How does a binder grip a site where a helix ends and runs out into a loop? Such a surface mixes greasy side chains with polar ones and with exposed backbone, and any polar group that gets covered needs a partner to replace water. The target here is an alpha/beta hydrolase from Actinomadura, and the binder is a nanobody. All structures and binding changes are computed from predicted interfaces, and none is measured.

Target sequence: MSRLRLFRHTVPLMLVAAMVAVAPPARAGTNVHEGSIDGAPYRVEVPSHWNGTLLLWSHGAYSLEFPAPSEIALTNHPATKQWLLDHGYALAASQYRTARGWGVVESGLKDQIGLLDWFTANIGKPRRTISAGASAGGLVAALCVRLRWDTRG

Starting nanobody: QVQLVESGGGLVQAGGSLRLSCAASGRNTRKLPFGWFRQAPGKEREIVGAIGGDGSATYYADSVRGRVTISRDYAQNTVYLQMNSLKPEDTAVYYCAALGEKPYYNLNDPESYDYWGQGTQVTVSS

Backbone model:
């Protein structure tokens, strides 16, 4: 099983938290967004106290032997997902238009970029995006980082 | 440059309903995300809910979830806040806000918004 690969875009300076009388994070909820972009299903979960970091998860190739899960995976493991949400991370993943076989890299790249654009238009512009993935999804994740940050205007 | 005008506020009895409107004008306001905020006397502004630029995502604060709906009329460039089952604690000035240009933003954070309406008072009596 491939390692989780993490790519960081920026690390802002720690300036001050002196006035943070932290209203305790509402233990509450996570806003779940599901839909389709250009035929690619997606899932996004945003905690009520989003910390400004988005994790974009890129899954690997699915097959009859390793079928796609019924819920779109947002991390490599459910315990990791819950830990990240509890700590304020937003999570996003596309299922891609073509989630089977070796075409997953091309479809995954396009569909993950489209999901990032959707997130910015509809949820927020993250201070930091972590791109991670497993197996072939690790390559998708790395290519997303290169394309998103190398094409800056 | 962007101008927002709220309307529809007023006095309503507990359990009642009210629909607020936010008429937007100015350049390229059709794709802007919008937020509804409220501020009770002596309290900080808090989010009520937000709607994304293409309308496919909405957010509602836990205190109002299930009781409010944000919708949008693109032809009239107007954003609505439908509030049902109103409670005395919903008494506040309600503001419509639109996203400006920021290097980073969260649509649920009032600091993300540059354009604000004048506010409309909602008072819920027992």
């Amino acid at each position: 099983m491939s390692r989780l690969r993490l790519f960081r875009h920026t690390v802002p300076l720690m300036l001050v938290a002196a006035m943070v009388a932290v209203a305790p994070p509402a233990r509450a909820g996570t806003n779940v967004h599901e839909g389709s972009i250009d035929g690619a299903p997606y899932r996004v979960e945003v905690p009520s106290h989003w910390n400004g970091t988005l994790l974009l998860w890129s899954h690997g190739a699915y097959s009859l032997e390793f079928p796609a899960p019924s819920e779109i995976a947002l991390t490599n493991h459910p315990a990791t997902k819950q830990w990240l949400l509890d700590h304020g991370y937003a999570l996003a993943a596309s299922q891609y238009r073509t989630a089977r076989g070796w075409g997953v890299v091309e479809s995954g790249l396009k569909d993950q970029i489209g999901l990032l654009d959707w997130f910015t238009a509809n949820i927020g512009k993250p201070r930091r995006t972590i791109s991670a993935g497993a197996s072939a999804g690790g390559l998708v994740a790395a290519l997303c980082v290169r394309l998103r940050w190398d094409t800056r205007g | 440059q962007v101008q927002l005008v709220e309307s529809g506020g007023g006095l309503v009895q507990a359990g009642g309903s009210l629909r607020l409107s936010c008429a937007a004008s100015g350049r390229n306001t059709r794709k802007l995300p919008f937020g509804w905020f409220r501020q009770a006397p002596g309290k900080e502004r808090e989010i009520v809910g937000a709607i994304g630029g293409d309308g496919s995502a909405t957010y509602y604060a836990d205190s109002v979830r299930g009781r409010v709906t944000i919708s949008r009329d693109y032809a009239q460039n107007t954003v609505y806040l439908q509030m049902n089952s109103l409670k005395p604690e919903d008494t506040a000035v309600y503001y419509c806000a639109a996203l400006g240009e920021k290097p980073y933003y969260n649509l649920n954070d009032p600091e993300s918004y540059d354009y604000w309406g004048q506010g409309t008072q909602v008072t819920v009596s027992s």

Numbering is sequential along each chain, not by an antibody scheme. The nanobody's CDR2 faces the target helix holding W118 and T120 to I123, while CDR3 follows the loop from G124 to R127. Each trial edits the incumbent, the best design so far, and is compared with it. Edited residues are always the binder's.

What happens to binding with A57Q, where the CDR2 alanine rests against target W118?

Result: It likely drops sharply. No reliable pose emerges, perhaps because a long polar side chain cannot fit where a methyl group sat.

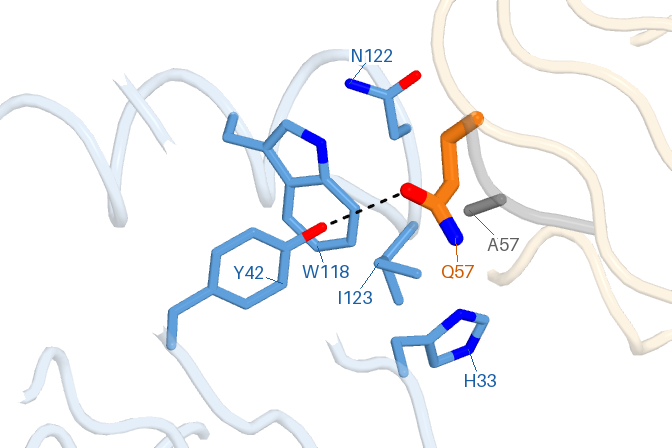
A57Q is shown with target H33, Y42, W118, N122 and I123, with the old side chain gray, the new one orange and target residues blue. Only one of the repeated predictions is pictured each time, with dashes for its possible hydrogen bonds; the text goes by what most predictions agree on, which may be fewer bonds.

What is the verdict on G52A with P103T, where the CDR2 glycine grazes target A121 and N122 and the CDR3 proline grazes target K125?

Result: Strongly detrimental, by prediction. The complex is uncertain, and this trial cannot divide the blame between the edits.

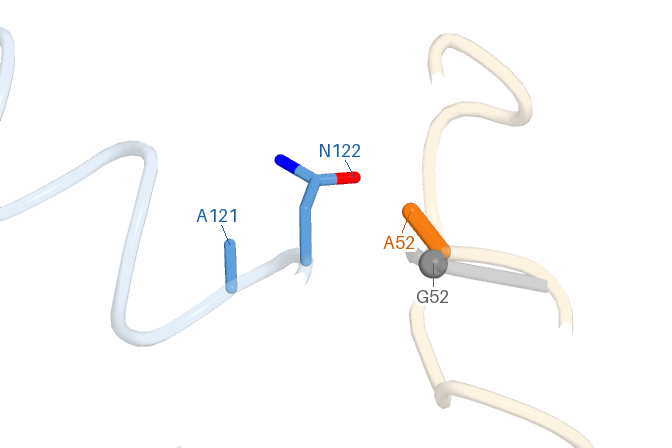
G52A is overlaid on the earlier pose beside target A121 and N122.

True or false: with S56L, replacing a CDR2 serine that hydrogen-bonds to target W118, the nanobody binds less well than the incumbent?

Result: True, predicted binding is far weaker, with no dependable pose. Leucine lacks the hydroxyl and may crowd the helix.

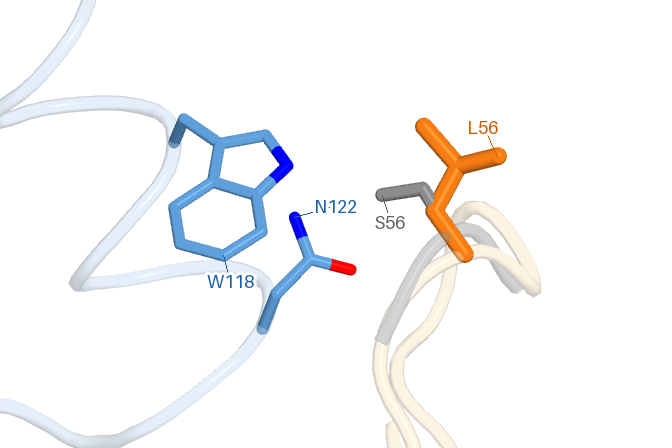
S56L is overlaid on the earlier pose beside target W118 and N122.

Keep or toss Y105F? This CDR3 tyrosine hydrogen-bonds to the backbone of target T120, lies against G124 and K125, and pairs backbone to backbone with K125.

Result: Toss; predicted binding worsens, and the pose is in doubt. The hydroxyl's bond may matter to this particular design.

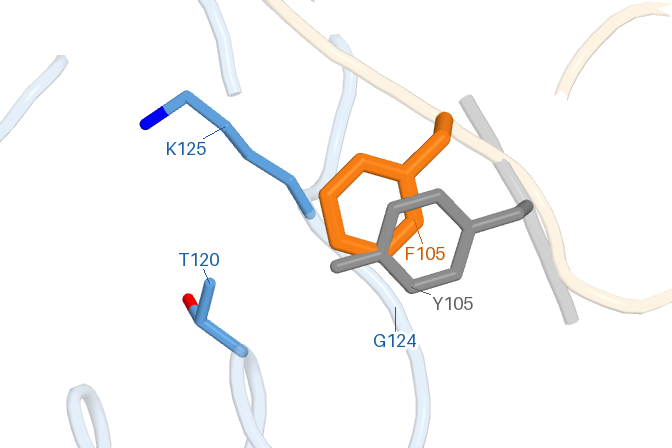
Y105F is shown with target T120, G124 and K125.

Is N108R, at a CDR3 position with no lasting target contact, a gain or a loss?

Result: A predicted gain, and it enters the incumbent. Arginine hydrogen-bonds to target N31 and packs against N31 and V46, so its reach probably adds a foothold. In CDR2, S56 switches its hydrogen bond from target W118 to N122, while G53 and D54 lose their backbone bonds to N122.

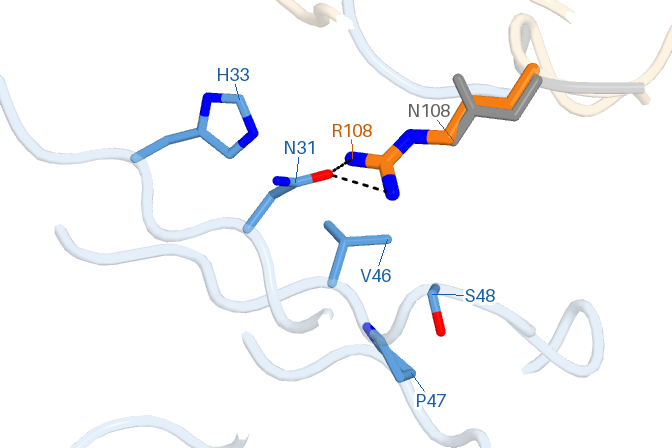
N108R is shown with target N31, H33, V46, P47 and S48.

Is L107F bad news for binding? The CDR3 leucine nestles against target N122 and I123 and shares a backbone hydrogen bond with I123.

Result: Yes, predicted binding suffers badly, and no convincing pose is found. A broad, rigid ring may not fit against the helix end.

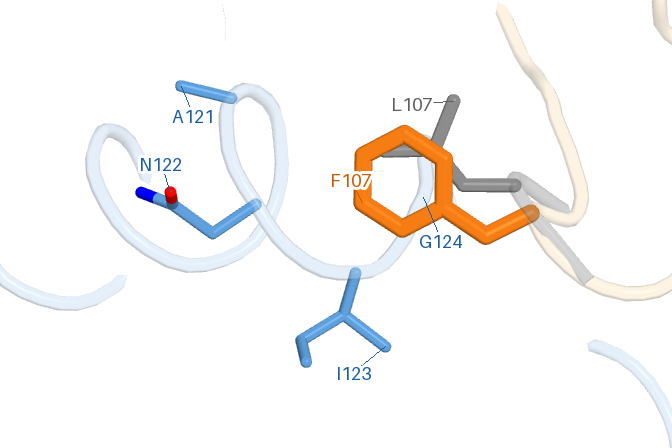
L107F is overlaid on the earlier pose beside target A121 to G124.

What happens to binding with G53R, where the CDR2 glycine only brushes target A121?

Result: It likely goes up, and the edit is carried forward. R53 packs against A121 and bonds to it backbone to backbone, suggesting better seating on the helix rather than a charge effect. Binder T58 now touches target I123, and R108 trades its packing on N31 for a bond to the P47 backbone, while S56 loses its bond to N122.

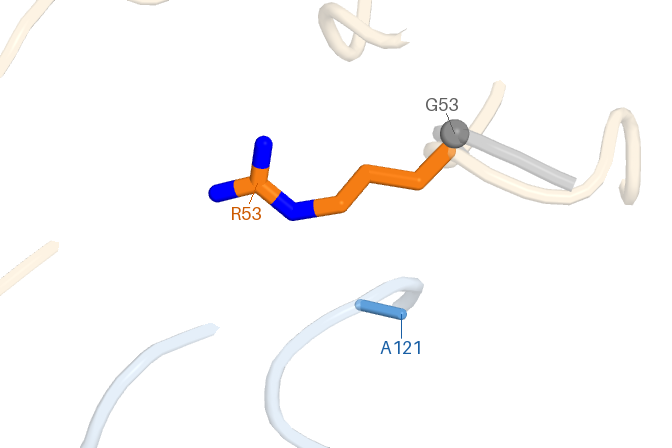
G53R is shown with target A121.

What is the verdict on G55A with L107R? The CDR2 glycine has no persistent contact, while the leucine holds target N122 and I123.

Result: Beneficial, by prediction, and both edits join the incumbent. A55 still makes no regular contact. R107 keeps leucine's contacts and adds hydrogen bonds to target N31, H33 and the N122 backbone, as suits a flexible stalk with a polar tip. The pose shifts: binder R53 and D54 gain backbone bonds to N122, D54 moves its side-chain bond from N122 to W118, and T58 leaves N122. Arginine is the plausible contributor, but neither edit is tested alone.

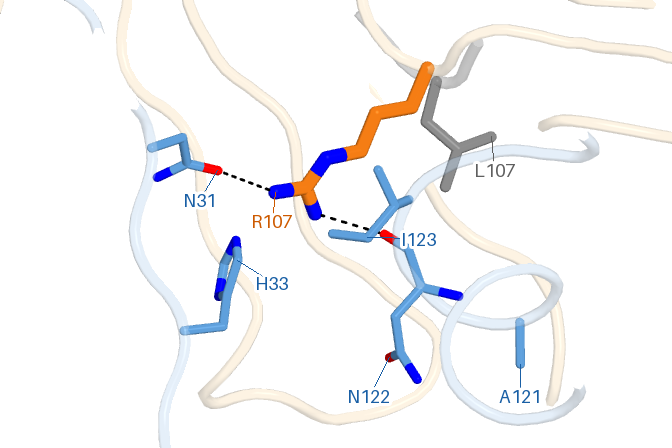
L107R is shown with target N31, H33, A121, N122 and I123.

True or false: with G52S, at the glycine skimming target A121 and N122, the nanobody binds less well?

Result: True, it is expected to bind much less well. The pose is unresolved; there may be no room for a side chain, or the loop may need glycine's backbone freedom.

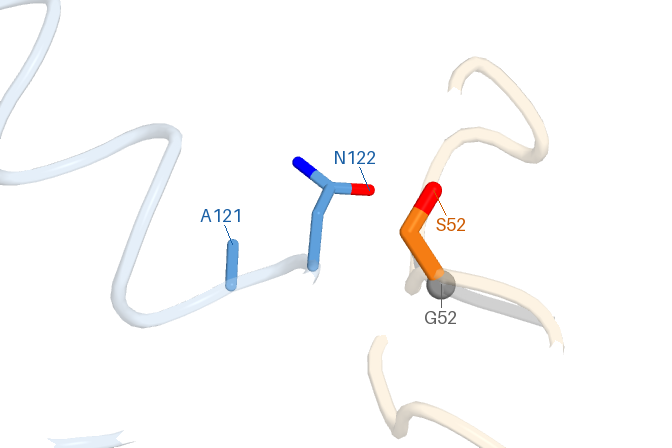
G52S is overlaid on the earlier pose beside target A121 and N122.

Keep or toss A57P with K102R? The alanine now packs against target W118 and N122, and the CDR3 lysine hardly reaches target K125.

Result: Toss; predicted binding falls steeply, leaving no trustworthy pose. Proline could distort CDR2, but its effect cannot be separated from the arginine's.

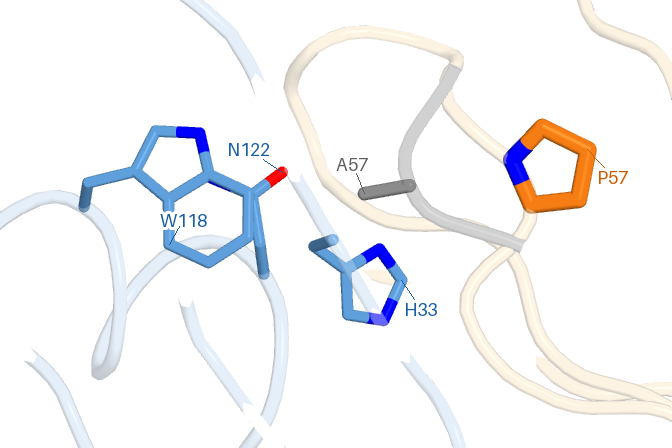
A57P is overlaid on the earlier pose beside target H33, W118 and N122.

Is G52A alone, at the glycine lightly touching target A121 and N122, a gain or a loss?

Result: A large predicted loss, without a settled pose. Even a methyl group seems too much here, which could by itself explain the earlier result with P103T.

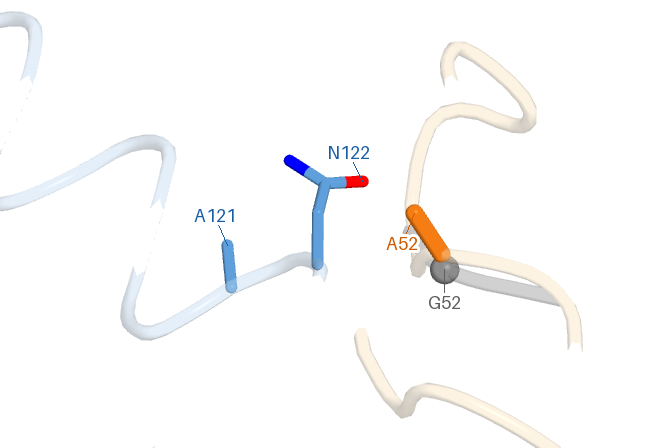
G52A is overlaid on the earlier pose beside target A121 and N122.

Is R53W with R108F bad news? R53 packs against target A121 and bonds through its backbone to A121 and N122, while R108 now hydrogen-bonds to the backbone of target V46, P47 and S48.

Result: Yes, predicted binding suffers. W53 keeps only the N122 bond, and F108 lies against V46, S48 and W50. As the pose shifts, binder Y59 meets S48, R107 loses its H33 bond, and both D54 and R107 stop packing on N122. Aromatic packing seems a poor trade for hydrogen bonds, though either edit could be responsible.

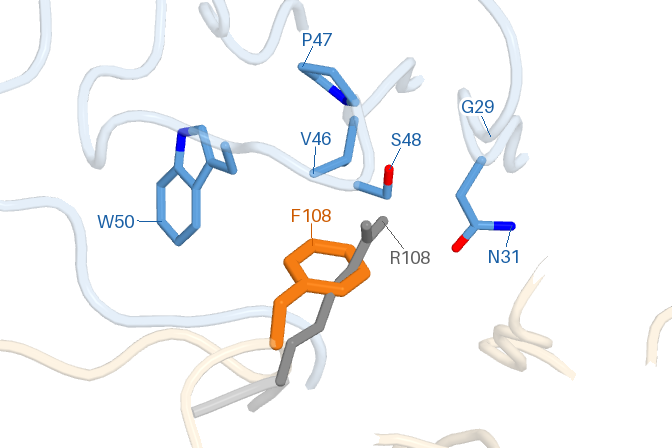
R108F is shown with target G29, N31, V46, P47, S48 and W50.

What happens to binding with D54N? This CDR2 aspartate hydrogen-bonds to target W118, packs against N122 and bonds to it through its backbone.

Result: It likely falls a long way, and the pose becomes uncertain. The two side chains are similar in size, so the charge or the stronger hydrogen-bond acceptor probably matters.

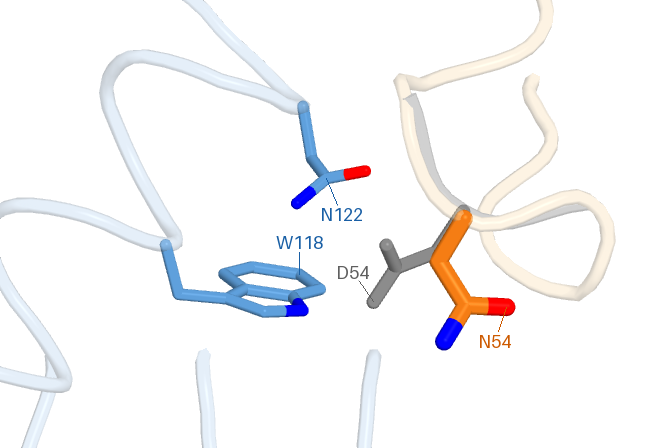
D54N is overlaid on the earlier pose beside target W118 and N122.

What is the verdict on P103Q, where the proline just grazes target K125?

Result: Neutral, by prediction, so the incumbent stands. Glutamine makes the same faint contact, suggesting a peripheral position.

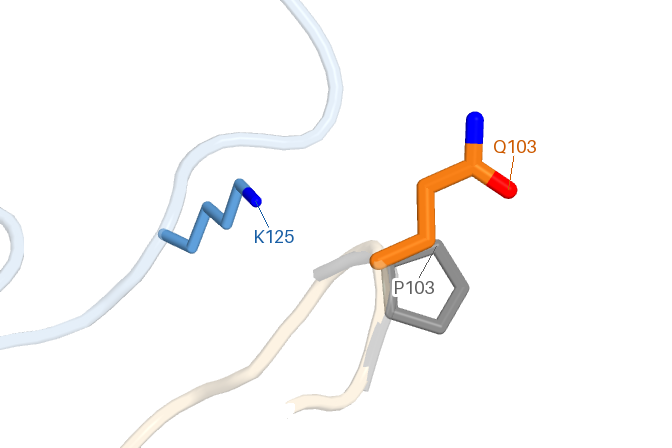
P103Q is shown with target K125.

True or false: with Y104F, replacing a CDR3 tyrosine that packs against and hydrogen-bonds to target R127, the nanobody binds less well?

Result: False; predicted binding is about equal, and the incumbent stays. Phenylalanine lies against P126 and R127, so the ring appears to suffice.

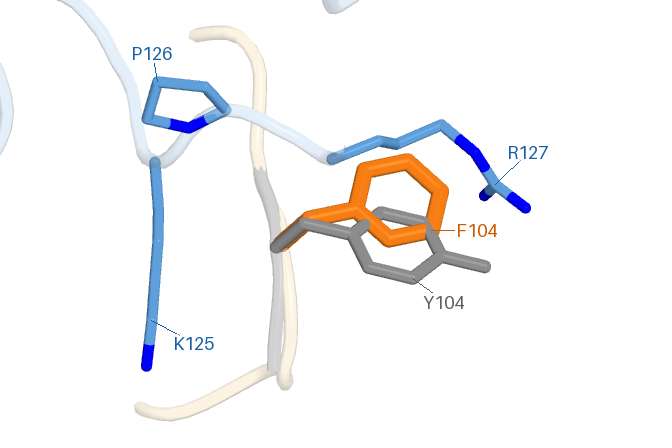
Y104F is shown with target K125, P126 and R127.

Keep or toss Y105Q, where tyrosine still bonds to the backbones of target T120 and K125 and packs along G124 and K125?

Result: Either; predicted binding is about unchanged, and the incumbent keeps tyrosine. Glutamine loses the T120 bond but retains the other contacts, which apparently need no ring.

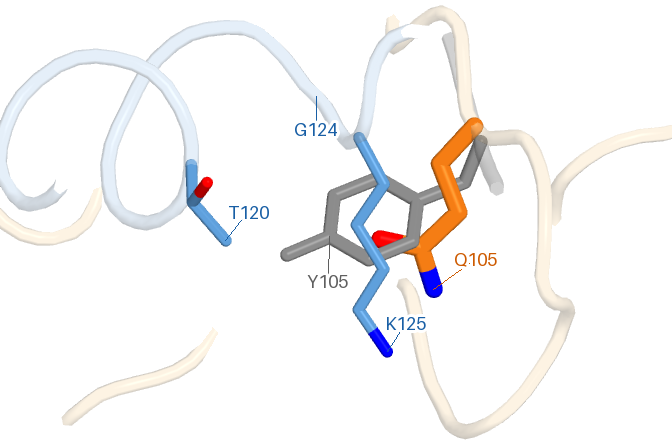
Y105Q is shown with target T120, G124 and K125.

Is Y105F, made on the present incumbent with those same tyrosine contacts, a gain or a loss?

Result: A predicted wash, so it is not adopted. Phenylalanine packs against target T120, G124 and K125 and keeps the K125 backbone bond. This edit hurt the starting design; contacts gained since may have made the hydroxyl dispensable.

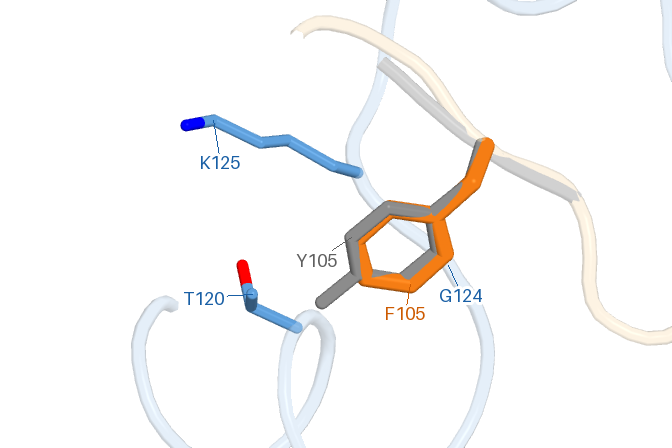
Y105F is shown with target T120, G124 and K125.

Is K102D with N106L bad news, where the lysine skims target K125 and the CDR3 asparagine rests on target W50?

Result: Yes, predicted binding suffers greatly. With no credible pose and two edits at once, the contacts offer no explanation.

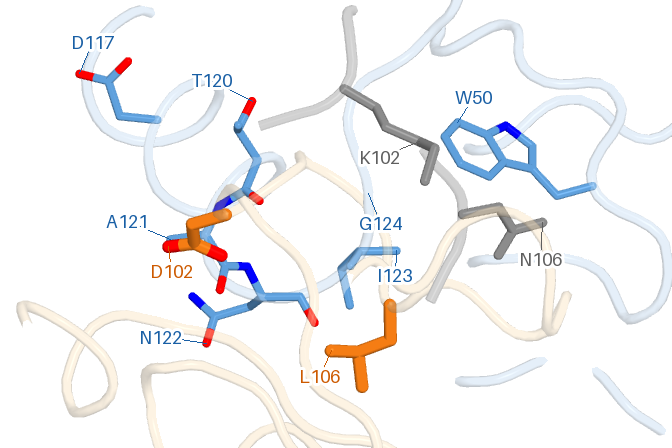
N106L and K102D are overlaid on the earlier pose with target W50, D117 and T120 to G124.

The best design overall carries G53R, G55A, L107R and N108R. It is predicted to bind far better than the start, with a confidently modelled interface.

Its sequence: QVQLVESGGGLVQAGGSLRLSCAASGRNTRKLPFGWFRQAPGKEREIVGAIGRDASATYYADSVRGRVTISRDYAQNTVYLQMNSLKPEDTAVYYCAALGEKPYYNRRDPESYDYWGQGTQVTVSS

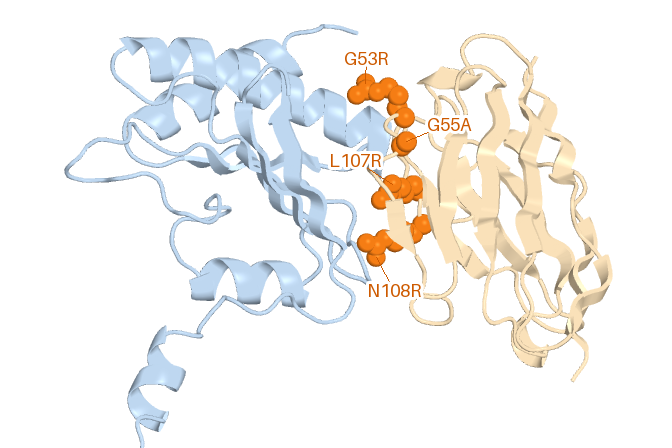
The final complex shows the target in pale blue and the binder in pale orange, with side chains that differ from the start as orange spheres.

What does this target want from a binder? The predictions favor backbone hydrogen bonds along the helix end and loop, from binder positions 53, 107 and 105 to target A121, I123 and K125. They favor long hydrogen-bond donors in CDR3, with R107 reaching target N31 and H33, and R108 reaching the backbone from V46 to S48. In CDR2 they favor arginine at 53, aspartate at 54 facing target W118, and small residues close to the helix: G52, S56 and A57.

Binder T58 and Y59 against target N31, and N106 against W50, complete the interface. Once the arginines are in place, the predictions tolerate glutamine at 103, phenylalanine at 104 and either at 105. They disfavor any tested side chain at 52, larger residues at 56 or 57, asparagine at 54, phenylalanine at 107, and aromatics at 53 and 108 together.